The starting design is a nanobody that sets all three of its binding loops, CDR1 to CDR3, against the helices and loops of a bacterial protein adenylyltransferase. The poses and rankings described here all come from structure prediction, and none has been measured.

Target: MEKDFFEEYIKHTEPEKKEKAYAWSIGIGLQDVDGIKPSKYLIETAKQNIEGEISLEQAEKMITAYYEEKPSRDEERNKEADEVALRITRIITEPAFSFTPNEYLSIHYRLFKGIYSHAGQIREYNITKKEWILNEKSVTYGSFSELFKTLEYDLSQEKSFNYKNLNMDEIIKHLALFVSKLWQIHVFAEGNTRTTAVFFIKYLKTLGFEVGNELFSEHSWYFRNALVRANYNDLKNGVFKTTEYLEKFLRNLLLGEKNILKNRDLHI

Starting nanobody: EVQLVESGGGLVQAGGSLRLSCAASGSINFFNKAGWYRQAPGKQRVVVASINLQGSADYSNSVKGRFTISRDNAKNTVYLQMNSLKPEDTAVYYCWLKFFLGKDYWGQGTQVTVSS

Predicted structure:
């Protein structure tokens, strides 16, 4: 079974259709970070949008009607995957972007309004999340009492960071550190990885990077696990946090490298 | 300061091949995008091929299937492999480089002449 739903648009068509196909591929692929997949109906709806037959607004109405006609079509959270994939596609193609805490919260709201009751809301309790690659241990996430202040501080530090005179390796390392620290805050109860990815994609575009390729469509789960490994220490057992894996992902994403991205390599 | 060194031009018979190189040196981090342009006598400079940081390439219709643009990031170099050359490919070829968060740079140009 081909997993490249939009191959025909990426390889053999006009730049406008190619750009839309990449955006949809990112939106669809990012659902992997929460173990969900869009429906076949969403895939077909995306093709109509790529062809210029319908707008994103029309596509959204079609998805809404699809599940309203027969609610049982929502299997294994397909409705969430469909809606969020479309919303990601919309947000990453919009030119507007503010590098601010409020933008980060707004992205979460836009992705999850009507899906999570906490859309756009900072969590008010501490969380843990068991990770397979950590033998069911958890990263230490931000303290609920300091979430907005930490977010504000981290974004302000990045906003003032000077990229001048850095080489490629230094830039990749810095971006890996930035996105891993942003993700580690875990501002929300759920949806942190998809929100972080969308914010980071828009930020990368402001720096002049292109992000249209297969990385988020095919390797989003690796991206998530790389973020975990960038933020986990167990000094007693000799496990140290490392951006090594996230850097490999970023080199493939941004530089077109062909590093092997195997999730089992990330397991402690 | 950034310096561009172009090489590989010259005289070749129709049907032959040439490989152009453009190496960048100086205080640079890397190129987001690079390209080759050409200017035939009495005509405007036009794009021949471009390549982005990810390695995705675009070509003008007149050279598709005959020319291949590539880049070597370790050497800060962009190449243009020109096969099946035709007399209408005769032009001065210029490399163009877009520096990350920086300026555009143009090469001095290298003459390619294709005899029938």
């Amino acid at each position: 079974m081909e997993k490249d739903f939009f191959e025909e648009y990426i390889k053999h068509t006009e730049p406008e259709k190619k750009e839309k196909a990449y955006a949809w591929s990112i939106g669809i692929g990012l659902q992997d970070v929460d173990g969900i997949k869009p429906s076949k109906y969403l895939i077909e709806t995306a093709k109509q949008n790529i062809e210029g037959e319908i707008s994103l607004e029309q596509a959204e109405k079609m998805i809404t009607a699809y599940y309203e006609e027969k609610p049982s079509r929502d299997e294994e959270r397909n409705k969430e995957a469909d809606e969020v994939a479309l919303r990601i596609t919309r947000i990453i193609t919009e030119p507007a972007f503010s590098f601010t805490p409020n933008e980060y919260l707004s992205i979460h709201y836009r992705l999850f309004k009507g899906i999570y009751s906490h859309a756009g809301q900072i969590r008010e309790y501490n969380i843990t999340k068991k990770e397979w690659i950590l033998n069911e241990k958890s990263v230490t996430y931000g303290s609920f009492s300091e979430l907005f202040k930490t977010l504000e501080y981290d974004l302000s530090q990045e906003k003032s960071f000077n990229y001048k005179n850095l080489n490629m390796d230094e830039i990749i390392k810095h971006l890996a550190l930035f996105v891993s620290k942003l993700w580690q805050i875990h501002v929300f109860a759920e949806g942190n990885t998809r929100t972080t990815a969308v914010f980071f994609i828009k930020y990368l575009k402001t720096l002049g990077f292109e992000v249209g390729n297969e990385l988020f469509s095919e390797h989003s789960w690796y991206f998530r696990n790389a973020l975990v490994r960038a933020n986990y220490n167990d000094l007693k057992n000799g496990v140290f946090k490392t951006t090594e894996y996230l850097e490999k992902f970023l080199r493939n994403l941004l530089l077109g490298e062909k590093n092997i991205l195997k999730n089992r390599d990330l397991h402690i | 300061e950034v310096q561009l060194v172009e090489s590989g031009g010259g005289l070749v018979q129709a049907g032959g091949s040439l490989r152009l190189s453009c190496a960048a040196s100086g205080s640079i981090n890397f190129f987001n995008k690079a390209g080759w342009y050409r200017q035939a006598p009495g005509k405007q400079r036009v794009v021949v091929a471009s390549i982005n940081l990810q390695g995705s390439a675009d070509y003008s219709n007149s050279v598709k299937g005959r020319f291949t643009i590539s880049r070597d990031n370790a050497k800060n170099t962009v190449y243009l492999q020109m096969n099946s050359l035709k007399p209408e490919d005769t032009a001065v070829y210029y490399c163009w480089l877009k520096f990350f968060l920086g300026k555009d740079y143009w090469g001095q140009g290298t003459q390619v002449t294709v005899s029938s």

Numbering runs sequentially along each chain and follows no antibody scheme. In CDR1, N29 hydrogen-bonds to the backbone of target L166, and F30 lies against target M168, I171 and F209. In CDR2, N52 and Q54 hydrogen-bond to target E210, and L53 meets target F209 and L255. In CDR3, F100 rests on target Y163, I171, L207 and F209, with L101 alongside.

All mutations are in the nanobody. Each mutant is built from and compared with the baseline, the best design so far.

## Mutant 1

L53D+Q54N+F100G scores far below the baseline, with no reliable pose. Glycine removes the ring that covered four target residues, aspartate brings charge to a hydrophobic contact, and asparagine shortens a hydrogen-bonding side chain. Any of these could be responsible.

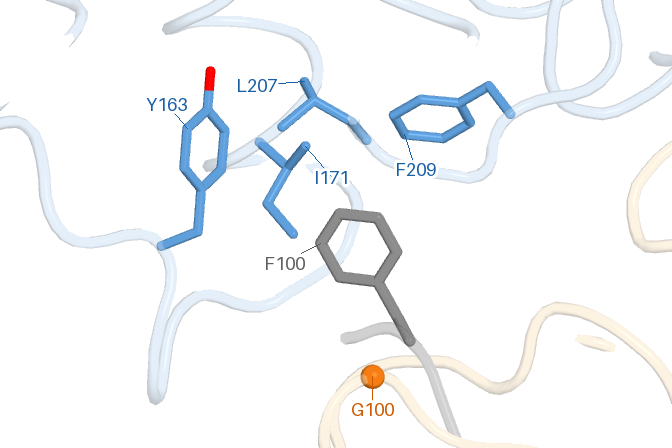
F100G, overlaid on the earlier pose, is shown with target Y163, I171, L207 and F209 (old side chain gray, new orange, target blue). Throughout, dashed lines are the polar contacts of just the one model drawn; the text counts only contacts that most of the models share.

## Mutant 2

F30I+L53S+L101P also falls far below the baseline, and its placement is uncertain. All three original residues touched hydrophobic parts of the target. Serine probably covers F209 and L255 poorly, while proline restricts CDR3 and removes a backbone NH.

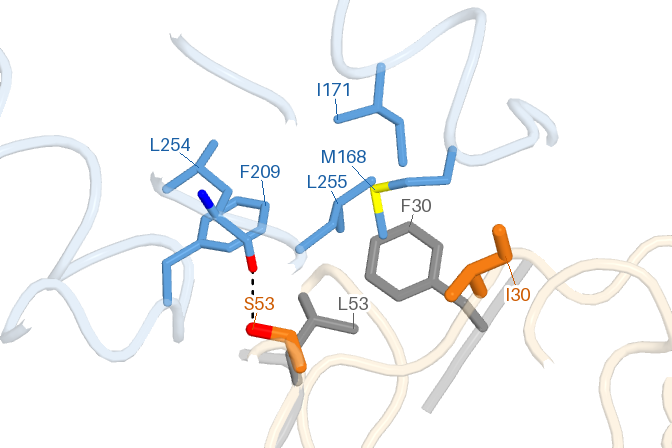
L53S and F30I are shown with target M168, I171, F209, L254 and L255.

## Mutant 3

F30Y+F100M scores far below the baseline. Tyrosine adds a hydroxyl to one ring, and a flexible chain replaces the other, both formerly against target I171 and F209. With no trustworthy pose, contacts cannot explain why such mild changes cost so much.

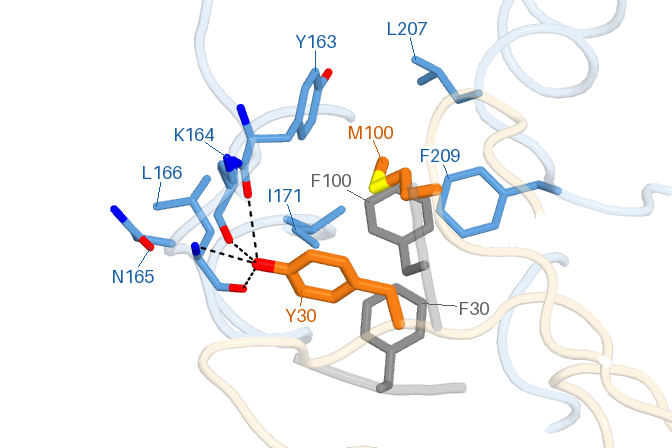
F100M and F30Y are shown near target Y163, I171, L207 and F209.

## Mutant 4

N32L+K103E scores above the baseline, and both mutations are carried forward. N32 only grazed target G208, whereas leucine lies against both G208 and F209, extending the hydrophobic contact. Nanobody Q54 also reaches target G256. Position 103 has no stable partner before or after, so leucine is the likelier contributor, though it is not tested alone.

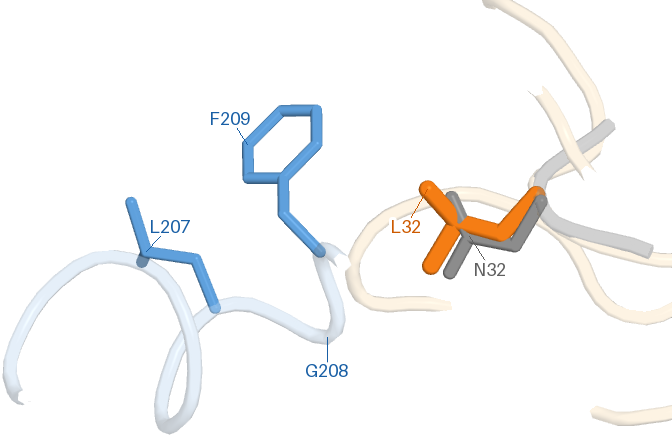
N32L is shown with target L207, G208 and F209.

## Mutant 5

L32N+N52R lands far below the baseline. Restoring asparagine at 32 gives up the contact with target F209. Arginine might be expected to pair with target E210, but it merely rests there, and the hydrogen bond made by N52 disappears.

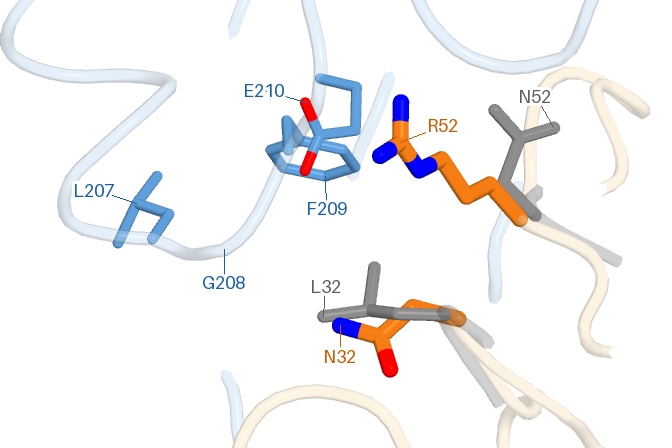
L32N and N52R are shown with target L207, G208, F209 and E210.

## Mutant 6

I28K+F100I+G102N scores far above the baseline and replaces it. K28 touches target N165, and N102 hydrogen-bonds to the backbone of target T206, both from positions that had no lasting contact. I100 meets the same four residues as phenylalanine with a smaller, branched side chain.

CDR1 also resettles: N29 bonds to the backbone of target L166 and touches N167 and I171, while F30 leaves target I171 and F209. The gain may combine new polar contacts with a better hydrophobic fit.

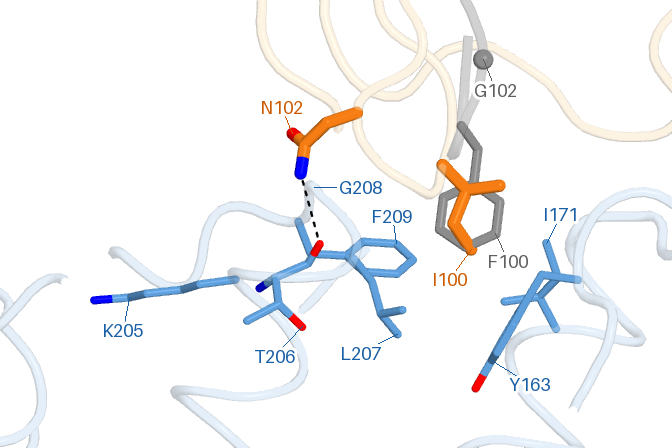
F100I and G102N are shown near target Y163, I171, T206, L207 and F209.

## Mutant 7

With L32A+S56P+N102K, the design drops far below the baseline. Alanine is too short to reach target F209, and lysine touches target T206 without asparagine's hydrogen bond. P56 only brushes the target. Nanobody N29 and K98 lose their bonds to the target backbone too, and a new salt bridge from nanobody D58 to target K18 apparently cannot compensate.

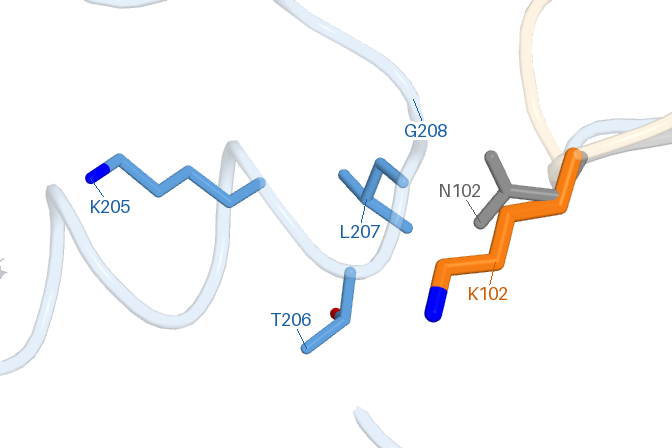
N102K is shown with target K205, T206, L207 and G208.

## Mutant 8

K28Y+L53I+E103R scores below the baseline. L53 spanned target F209, L254 and L255, but its isomer keeps only L255, suggesting that shape matters here. E103 forms a salt bridge with target K164 in the baseline, which the positive arginine cannot keep. Y28 shifts from target N165 to K164, and nanobody N29 loses its contacts.

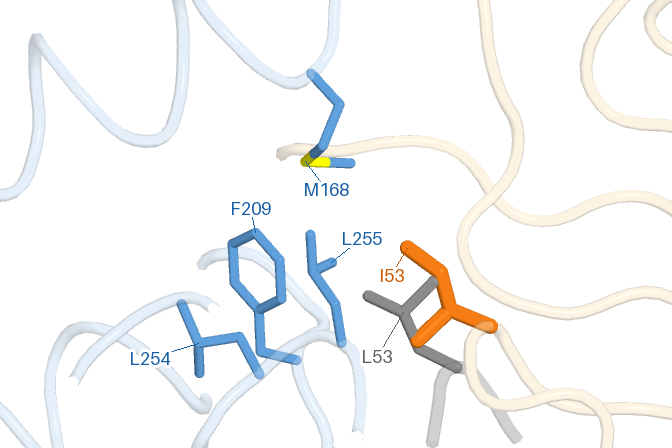
L53I is shown with target M168, F209, L254 and L255.

## Mutant 9

L53E+Q54P+S56P comes in below the baseline. E53 retains only target L255. P54 touches target N213, L253 and L254 but cannot donate glutamine's hydrogen bonds to the backbones of E210, L253 and L254. Nanobody K33 and N52 also let go of target E210. P56 now meets target K18, probably a poor trade for that polar network.

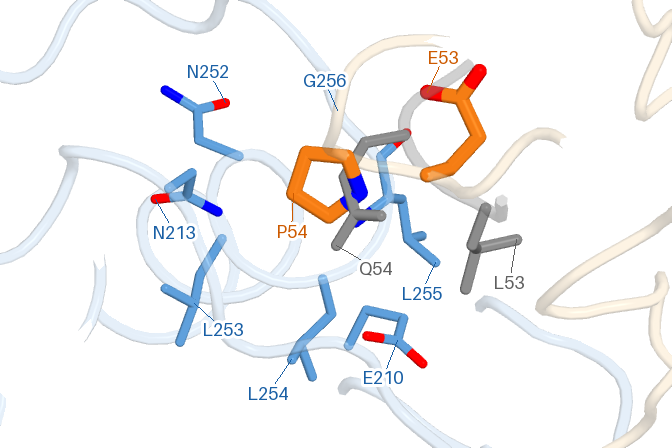
Q54P and L53E are shown near target E210, N213, L253, L254 and L255.

## Mutant 10

N29A+F30G scores about level with the baseline and is not carried forward. A29 still hydrogen-bonds to target L166, using its own backbone. G30 abandons target M168 and L255, while nanobody N102 gains a bond to the backbone of target K205. The F30 ring thus appears dispensable in this setting, perhaps because new contacts offset its loss.

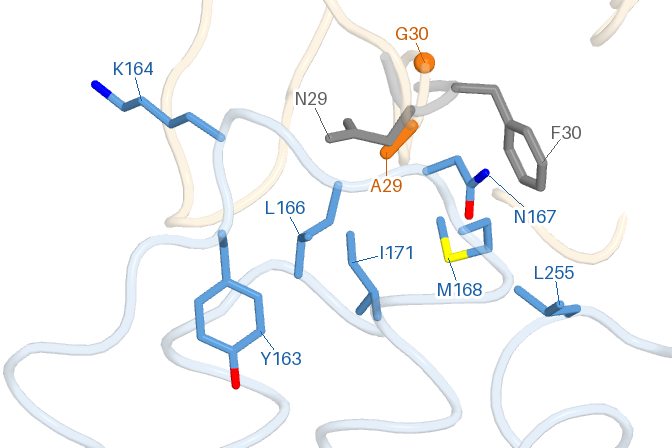
N29A and F30G are shown near target L166, N167, M168, I171 and L255.

## Mutant 11

F30V+I100F scores below the baseline. V30 loses target contact, as the tolerated glycine did, which turns suspicion toward position 100. F100 touches the same four residues as isoleucine, but nanobody N29 loses target I171 and nanobody L53 loses target F209 and L254. The larger ring may be displacing its neighbors.

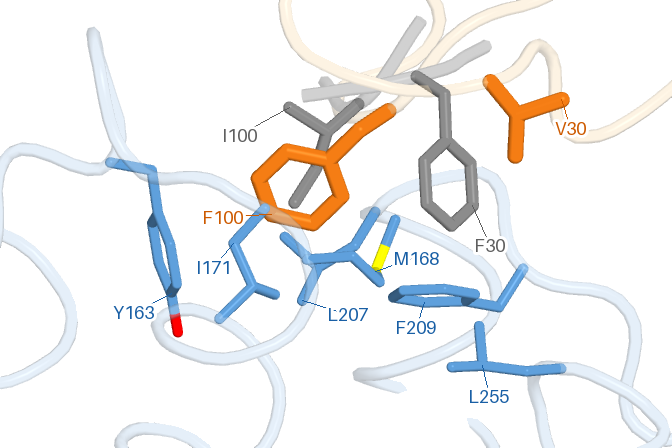
I100F and F30V are shown with target Y163, M168, I171, L207, F209 and L255.

## Mutant 12

F99L+I100V+L101Y ends up far below the baseline. Valine, one carbon shorter than isoleucine, keeps target Y163 and picks up K164, but loses I171, L207 and F209. L99 gives up a faint touch on target L207. Y101 adds hydrogen bonds to the backbones of target F161 and Y163, yet these seem not to replace the hydrophobic contacts lost at 100.

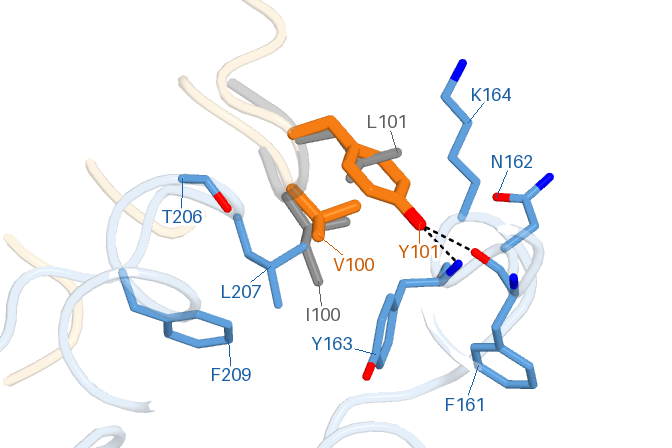
L101Y and I100V are shown near target F161, Y163, K164, L207 and F209.

## Mutant 13

K28I+S56N+A57T scores far below the baseline. Neither N56 nor T57 holds a contact, and S56 hardly did. Like tyrosine before it, I28 moves from target N165 to K164, and nanobody N29 loses target L166 and I171. Lysine may help position CDR1, although the contacts only partly explain so large a fall.

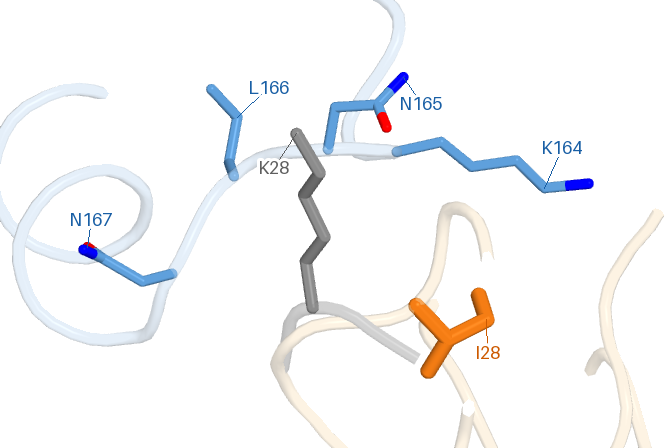
K28I is shown with target K164, N165, L166 and N167.

## Mutant 14

N29Q+I100V+L101F also scores far below the baseline. Q29 keeps its bond to the backbone of target L166 and adds one to that of Y163. F101 preserves the backbone bond to target L207. V100, however, touches only Y163, and the recurring loss of I171, L207 and F209 suggests that valine underfills this site.

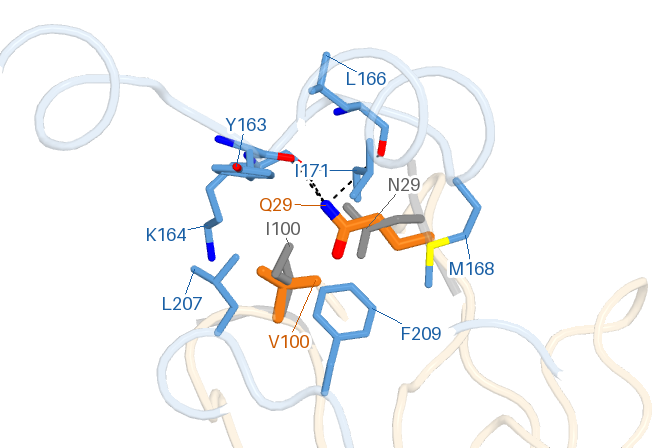
N29Q and I100V are shown near target Y163, L166, I171, L207 and F209.

## Mutant 15

K28H+L32M+E103D falls below the baseline. M32 still covers target G208 and F209, and D103 keeps the salt bridge to target K164. The clearest local change is H28, which only skims the loop around target N165. Nanobody L53 and Q54 also lose contacts with target L254, so the cost may be spread across several small shifts.

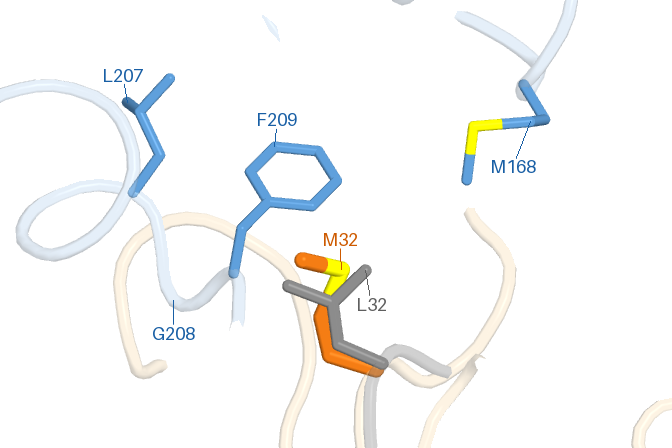
L32M is shown with target M168, L207, G208 and F209.

## Mutant 16

K98R+I100F+E103Q scores far below the baseline. Arginine keeps lysine's charge but loses its hydrogen bond to the backbone of target G208, and neutral Q103 loses the bridge to target K164. With F100, nanobody N29 and L53 shed the same hydrophobic contacts as in mutant 11. The two polar losses may explain the steeper decline here.

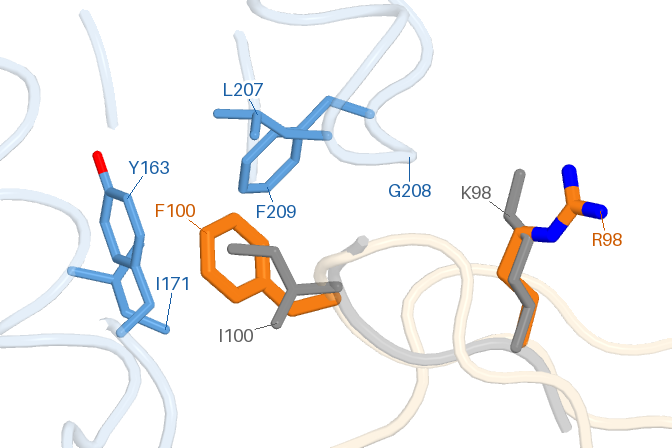
I100F and K98R are shown with target Y163, I171, L207, G208 and F209.

## Mutant 17

L32Q+S56D+K98S sits far below the baseline. Polar Q32 keeps target F209 but not G208, and S98 is too short to bond to the G208 backbone. D56 forms a salt bridge with target K18, which seems insufficient to offset losing both contacts with G208.

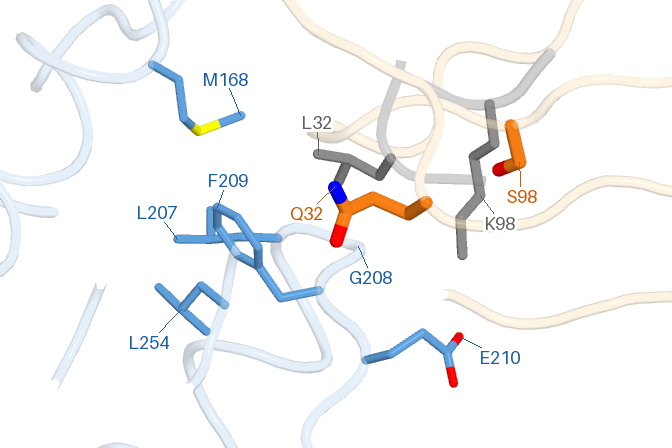
L32Q and K98S are shown near target L207, G208, F209 and E210.

## What the target favors

The best design is mutant 6, which carries I28K+N32L+F100I+G102N+K103E. It scores far above the starting design and has a confidently predicted interface.

Final nanobody: EVQLVESGGGLVQAGGSLRLSCAASGSKNFFLKAGWYRQAPGKQRVVVASINLQGSADYSNSVKGRFTISRDNAKNTVYLQMNSLKPEDTAVYYCWLKFILNEDYWGQGTQVTVSS

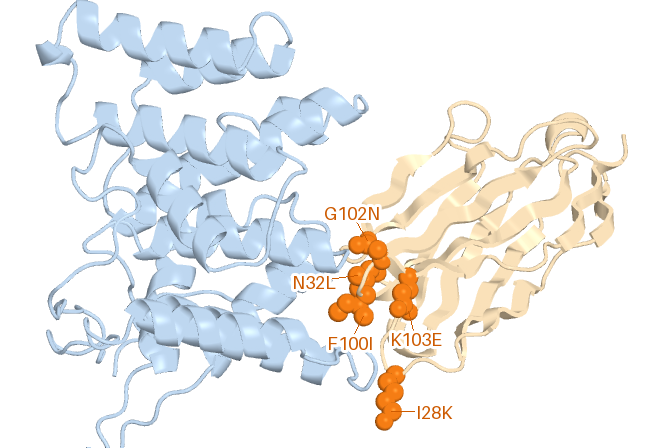
The final complex is shown with the target pale blue, the nanobody pale orange and the side chains that differ from the start as orange spheres.

Because mutations always came in groups, preferences at single positions are inferences. The predictions favor three aliphatic side chains around target F209: leucine at 32, leucine at 53 and isoleucine at 100, the last also covering target Y163, I171 and L207. Size and shape appear to matter, since valine at 100 falls short and phenylalanine seems to crowd its neighbors.

Around this center, the models favor hydrogen bonds to exposed target backbone: Q54 to E210, L253 and L254, K98 to G208, N102 to T206, and the backbone of L101 to L207. They also favor lysine at 28 beside target N165, an acid at 103 facing target K164, and nanobody K33 and N52 engaging target E210. Positions 29 and 30 tolerate small residues, at least as a pair.

The changes to avoid, by these predictions, are small or polar residues at 32, 53 and 100, and substitutions that break the backbone bonds from 54, 98 or 102. Added contacts with target K18 rescue none of the mutants that make them.